# A helical minibinder against a Ferrovibrio redox disulfide domain

The target is the hybrid cluster protein-associated redox disulfide domain protein from Ferrovibrio sp., or possibly one domain of it.

Target sequence: MTIGLDDIVDDVLRRQPATFRTFLDYKMRCIGCPIARFHTIGEACRAHHVEPTAFLAALRAVEADQASD

The starting design is a 92-residue minibinder: SDYMRMMLDKARELGLTAEQFRERAVEAERIFRMNFEQLLADERKKAGESAAMAKLEAEYRALYDEIMAEWRKENREVIAELAKDDAKRPHS

Predicted starting complex, target first:
């Protein structure tokens, strides 16, 4: 399953905890959001002014690296 | 900020009081800290005790501090706005 803009942030972090580093590197505060289960990767990118294409690529790279283990 | 506005909009959709939002923020901070300490533990396991690891840890702790400062500021703003909403409701 490929991570997309419509995925819920909390679901992505629960599915692949290693993605926490990517969120931290982009200064994404949504990992500590009191309502994290209710906003998407796309909403987080818009709210933090992060380029969604680059962010998704970074998340997918982490997920791919974990799967190869 | 746009992140603060998104949080406020969603909190209103959920009908959260200022106190309920604050309680969720406390738990979210605990989880954030836990994940951050795990990140450092994982990096330390990979890199060991070295000057490079010490530099990496210092950089991540500075980043954590920066993020937490902004996060706390944004949460205070949401709480303040929700407190105004609470004043309009009886017994909430």
């Amino acid at each position: 399953m490929t991570i997309g803009l419509d995925d819920i942030v909390d679901d992505v972090l629960r599915r692949q905890p290693a993605t926490f580093r990517t969120f931290l590197d982009y200064k994404m505060r949504c990992i500590g959001c009191p309502i994290a289960r209710f906003h998407t990767i796309g909403e987080a990118c818009r709210a933090h002014h992060v380029e969604p294409t680059a962010f998704l690529a970074a998340l997918r790279a982490v997920e791919a690296d974990q799967a190869s283990d | 900020s746009d992140y603060m506005r998104m949080m406020l909009d969603k909190a209103r959709e959920l009908g959260l009081t200022a106190e309920q939002f604050r309680e969720r923020a406390v738990e979210a901070e605990r989880i954030f800290r836990m994940n951050f300490e795990q990140l450092l533990a994982d990096e330390r396991k990979k890199a060991g005790e070295s000057a490079a690891m010490a530099k990496l840890e210092a950089e991540y702790r500075a980043l954590y501090d920066e993020i937490m400062a902004e996060w706390r500021k944004e949460n205070r703003e949401v709480i303040a706005e929700l407190a105004k909403d609470d004043a309009k409701r009886p017994h909430s």

The site spans helices and loops of the target. F20 and L24 form a nonpolar helical patch, with D10, L13, R14, R21 and D25 nearby. A loop stretch supplies K27, R29, I31, G32, C33, P34, I35 and F38, and the site continues to E43, A47, H48 and H49. The binder meets this surface with three helices.

All structures and binding outcomes here come from computation, not measurement. Each step applies a few swaps to the best binder so far, called the reference, which is initially the starting design.

## The target's central loop and its flanks

Step 1. The binder with I67A/W71Q is predicted to match the reference. On helix 3, I67 lies against target L24 and K27, while W71 covers target R29 and G32 and hydrogen-bonds to the G32 backbone. Alanine only grazes R29, and glutamine keeps the G32 contact without the bond. Binder N75 gains a contact with target P34, which may partly compensate. The swaps are not kept.

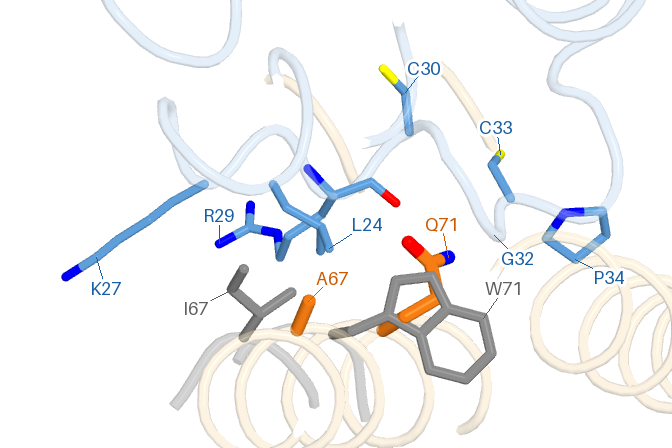
W71Q and I67A near target L24, K27, R29 and G32, with old side chains in gray, new ones in orange and target residues in blue. These views use one predicted model apiece and draw its polar contacts as dashes; some don't hold up in repeat predictions, and the text doesn't count them.

Step 2. With R24L/E70D, the modelled complex seems just as tightly bound. Position 24 on helix 2 rests on target P34 as either arginine or leucine, both of which offer aliphatic carbons to the proline ring. On helix 3, the shorter aspartate nearly loses touch with target R29. The reference stays.

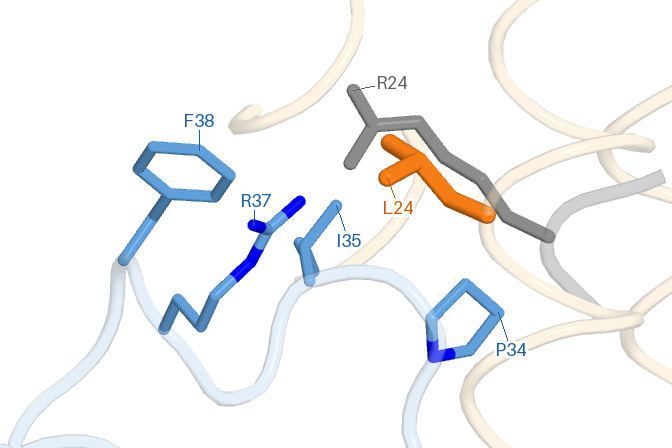
R24L beside target P34, I35, R37 and F38.

Step 3. Y3N/N35R/W71L is a predicted improvement on the reference. On helix 2, N35 touches only target F20, whereas arginine also reaches L13 and forms a salt bridge with D10. The other swaps shed contacts. On helix 1, Y3 spreads over target R29, C30, C33, A47 and H48, and asparagine retains only H48. Binder L71 still covers target R29 and G32 but cannot make tryptophan's hydrogen bond. The salt bridge is a plausible source of the gain, though no swap is tested alone. All three enter the reference.

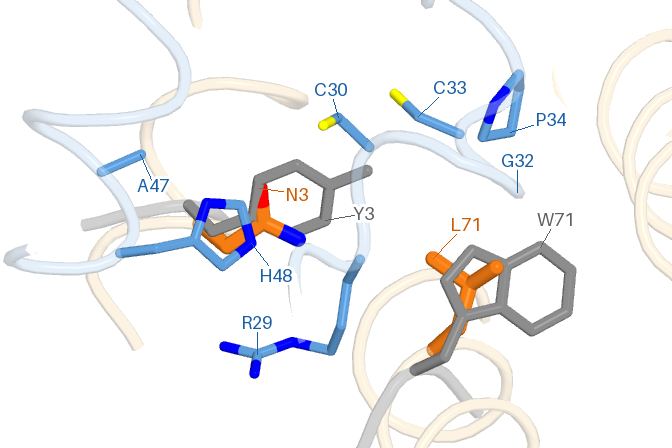
Y3N and W71L near target R29, G32, C33, A47 and H48.

Step 4. The binder with R24Q/R35V/E66W is predicted to underperform the new reference. Valine keeps target F20 but reaches neither L13 nor D10. Tryptophan on helix 3 still leans on target K27, without glutamate's salt bridge, and glutamine stays on target P34. The lost charge pairs probably account for the decline, and the swaps are dropped.

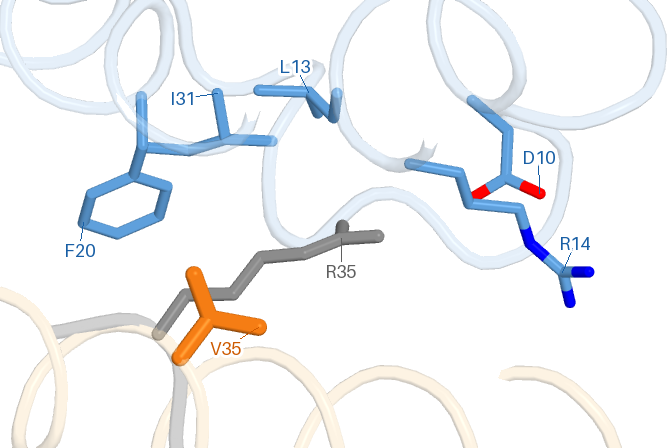
R35V facing target D10, L13, R14 and F20.

Step 5. With L16K/F21L/R24Q, predicted binding seems just as tight. The binder's loop residue L16 only brushes target I35, and lysine there makes no lasting contact. Binder positions 21 and 24 both remain on target P34, which apparently needs neither an aromatic nor a charged partner. The reference is unchanged.

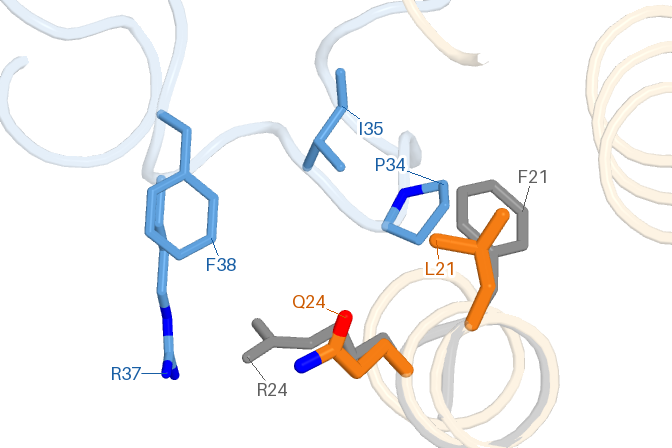
R24Q and F21L around target P34, I35, R37 and F38.

## Around target F20 and R21, and across to H48

Step 6. R22M/Y60D brings no predicted change from the reference. Binder position 22 has no stable contact in either form. Y60, on helix 3, lies against target R21 and L24 and hydrogen-bonds to R21 and D25. Aspartate instead forms a salt bridge with R21 but sits near the negative D25, so attraction and repulsion may offset each other. Neither swap is carried forward.

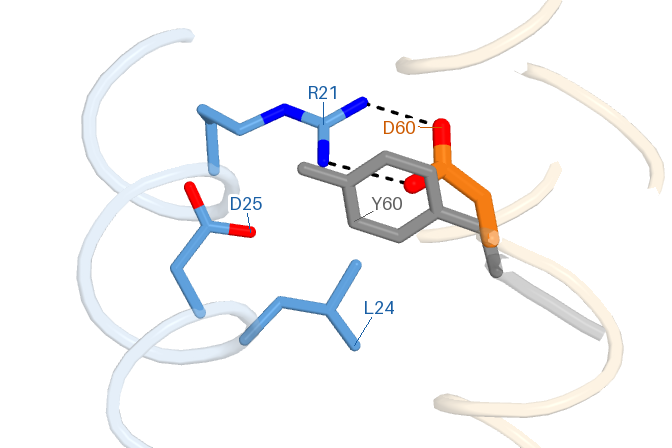
Y60D beside target R21, L24 and D25.

Step 7. The binder with L14F/F32M/E66N is expected to match the reference. Position 14 on helix 1 stays against target F38. On helix 2, flexible methionine covers target F20, I31 and G32, as phenylalanine does. Binder N66 loses target K27 altogether, salt bridge included, which hints that position 35 matters more than position 66 in step 4. The reference stays.

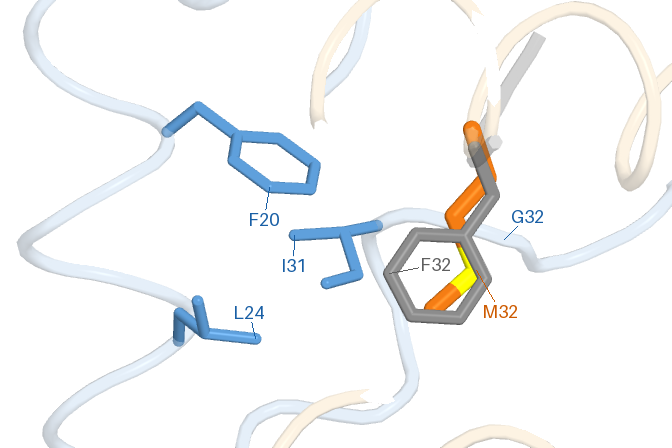
F32M near target F20, L24, I31 and G32.

Step 8. With L14V/L39M, the computed complex seems as tightly bound as before. Valine still reaches target F38. On helix 2, L39 contacts target F20 and R21, and the longer methionine adds L24. Both swaps preserve nonpolar character, which may explain the tolerance. Neither is kept.

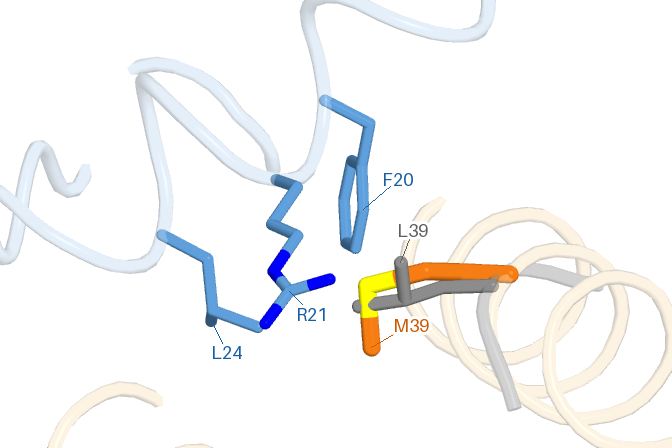
L39M against target F20, R21 and L24.

Step 9. R24L/Y60L/E74D leaves predicted binding unchanged. Leucine at 60 keeps target R21 but gives up the contact with target L24 and tyrosine's hydrogen bonds, suggesting that these are dispensable. Aspartate on helix 3 preserves the salt bridge to target R29 with less packing, and binder position 24 stays on target P34. The reference holds.

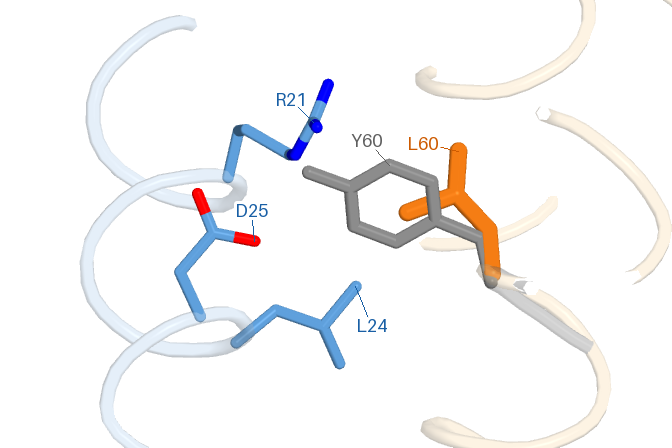
Y60L beside target R21, L24 and D25.

Step 10. The binder with N3Y/L39F/L56D is predicted to equal the reference. Tyrosine regains its broad footprint on target R29, C30, C33, A47 and H48. Phenylalanine adds target A18 and L24, while position 56 on helix 3 loses a glancing contact with target R21. Elsewhere, binder F32 shifts off target F20, and helix 1 loses some packing. The extra bulk seems to redistribute contacts without net benefit, and the swaps are set aside.

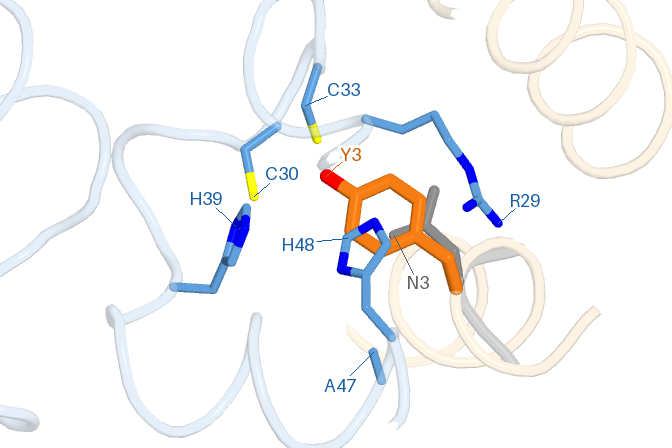
N3Y among target R29, C30, C33, A47 and H48.

## The patch at target F20, I31 and G32

Step 11. With F32L/Y60L, the modelled complex seems more tightly bound. Leucine at 32 touches target F20, I31 and G32 just as phenylalanine does, and leucine at 60 again keeps only target R21. The contacts do not explain the gain. Y60L also appears in the neutral step 9, which points tentatively to position 32, but its companion swaps there prevent a clean comparison. Both leucines join the reference.

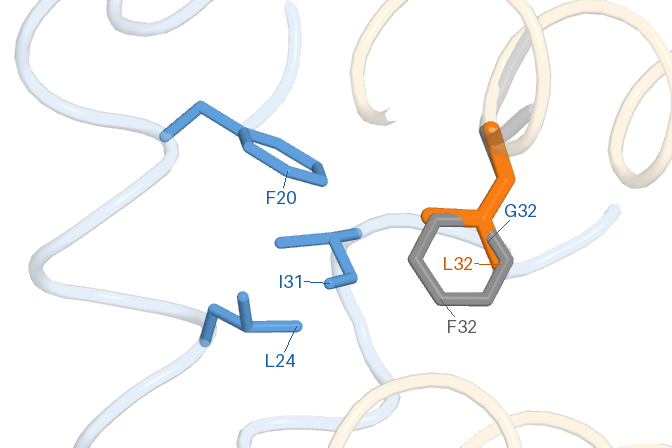
F32L near target F20, L24, I31 and G32.

Step 12. L39R/L60V/Y64L is a predicted regression from the reference. Arginine at 39 keeps target F20 but trades R21 for A18. Valine stays on target R21, and leucine at 64, on helix 3, makes fuller contact with target L24 than tyrosine does. A positive charge near target R21 and the nonpolar patch may be the problem, since methionine and phenylalanine are tolerated at 39. A new salt bridge from binder K46 to target D69 does not rescue the variant, which is dropped.

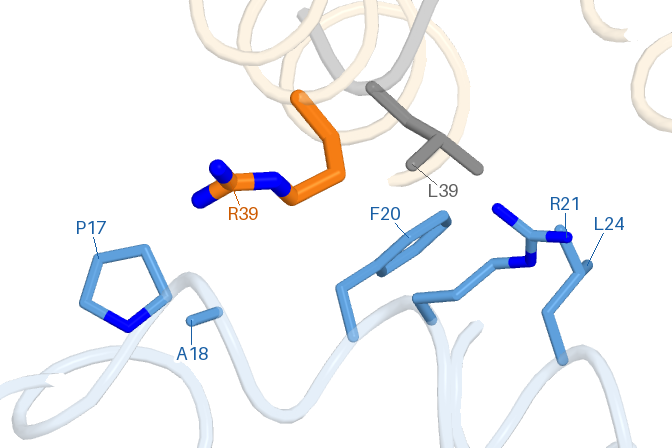
L39R near target A18, F20, R21 and L24.

Step 13. The binder with R24L/L32A is predicted to outbind the reference. Position 24 remains on target P34, while alanine only skims target F20, I31 and G32. Binder Y64 now settles onto target F20 and L24, and binder M7 reaches target I35, although binder E43 loses its salt bridge to target R21. A small residue at 32 may leave room for helix 3 to close on the patch. R24L appears in the neutral steps 2 and 9, but a contribution here cannot be excluded. Both swaps are carried forward.

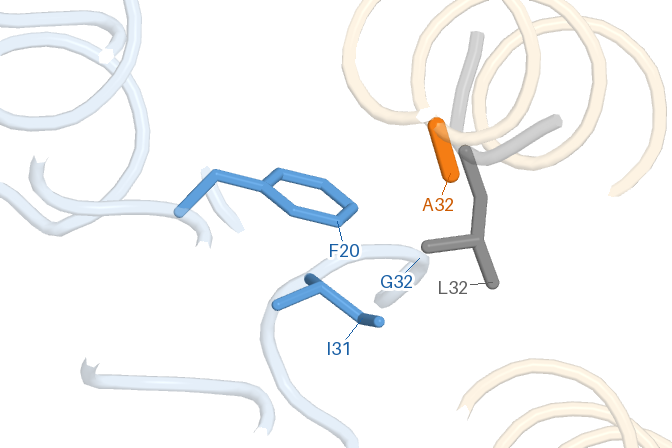
L32A facing target F20, I31 and G32.

## The edge at target D10, L13 and R14

Step 14. With A32L/R35Y, the modelled complex seems far more loosely bound. Leucine returns to target F20, I31 and G32, and binder Y64 loses target F20, L24 and I31, consistent with competition for that space. Tyrosine at 35 keeps target L13 and F20 and hydrogen-bonds to the R14 backbone, but has no charge to pair with D10. The two losses may add up. The reference stays.

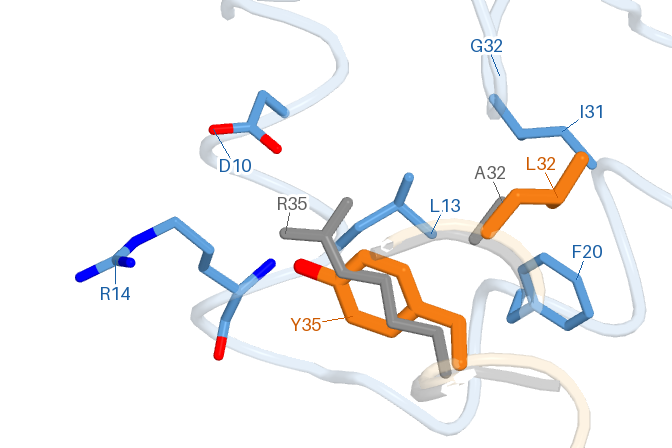
R35Y and A32L near target D10, L13, R14, F20 and I31.

Step 15. N3L/R35Y is computed to be a regression. Leucine at 3 adds target A47 to asparagine's contacts with R29 and H48. Tyrosine covers target L13, P17 and F20 and bonds to the R14 backbone, again without the D10 salt bridge. Binder K10 also loses its bridge to target E43. The added packing apparently cannot replace these charge pairs, and the swaps are dropped.

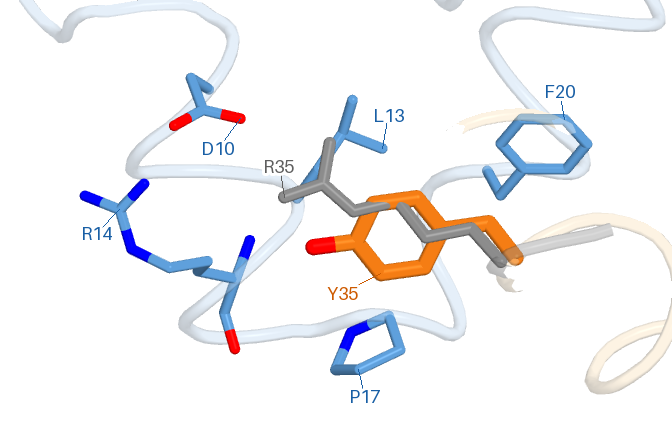
R35Y beside target D10, L13, R14, P17 and F20.

Step 16. The binder with D2Y/L14E/R35Y is predicted to underperform the reference. On helix 1, tyrosine at 2 touches target A47 and H49 but lacks aspartate's hydrogen bond to H49, and glutamate puts a charge against nonpolar target F38. Tyrosine at 35 once more covers target L13, P17 and F20 without engaging D10. Any of these could contribute, and none is kept.

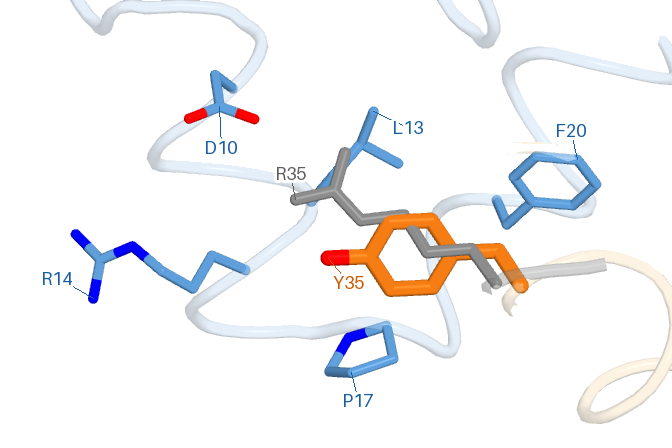
R35Y with target D10, L13, R14, P17 and F20 around it.

## The whole interface

The best design is the reference from step 13. It carries Y3N/R24L/F32A/N35R/Y60L/W71L relative to the start and is predicted to bind far better, with a confidently modelled interface.

Final sequence: SDNMRMMLDKARELGLTAEQFRELAVEAERIARMRFEQLLADERKKAGESAAMAKLEAELRALYDEIMAELRKENREVIAELAKDDAKRPHS

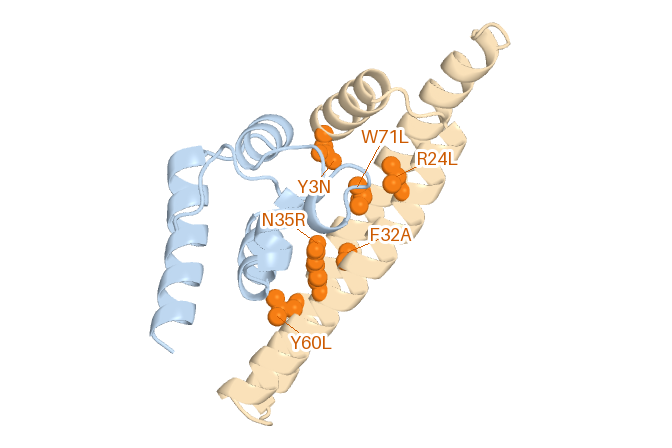
The final complex, with the target in pale blue, the binder in pale orange and side chains that differ from the start as orange spheres.

The predictions most consistently favor arginine at binder position 35, where it pairs with target D10 and lies across L13 and F20. Every variant replacing it fares worse, although each carries other swaps too. They also favor a small side chain at 32, with binder F36, Y64 and I67 covering the nonpolar patch of target F20, L24 and I31.

Around this center, binder F21 and L24 rest on target P34, and binder M7 and L14 meet target I35 and F38. Binder K10, E66 and E74 pair with target E43, K27 and R29, respectively, though the K27 pair appears dispensable. Position 39 seems best kept nonpolar, and positions 3, 60 and 71 need no aromatic ring. The predictions argue against giving up the charge pair with target D10, crowding binder position 32, or placing a positive side chain at 39, near target R21.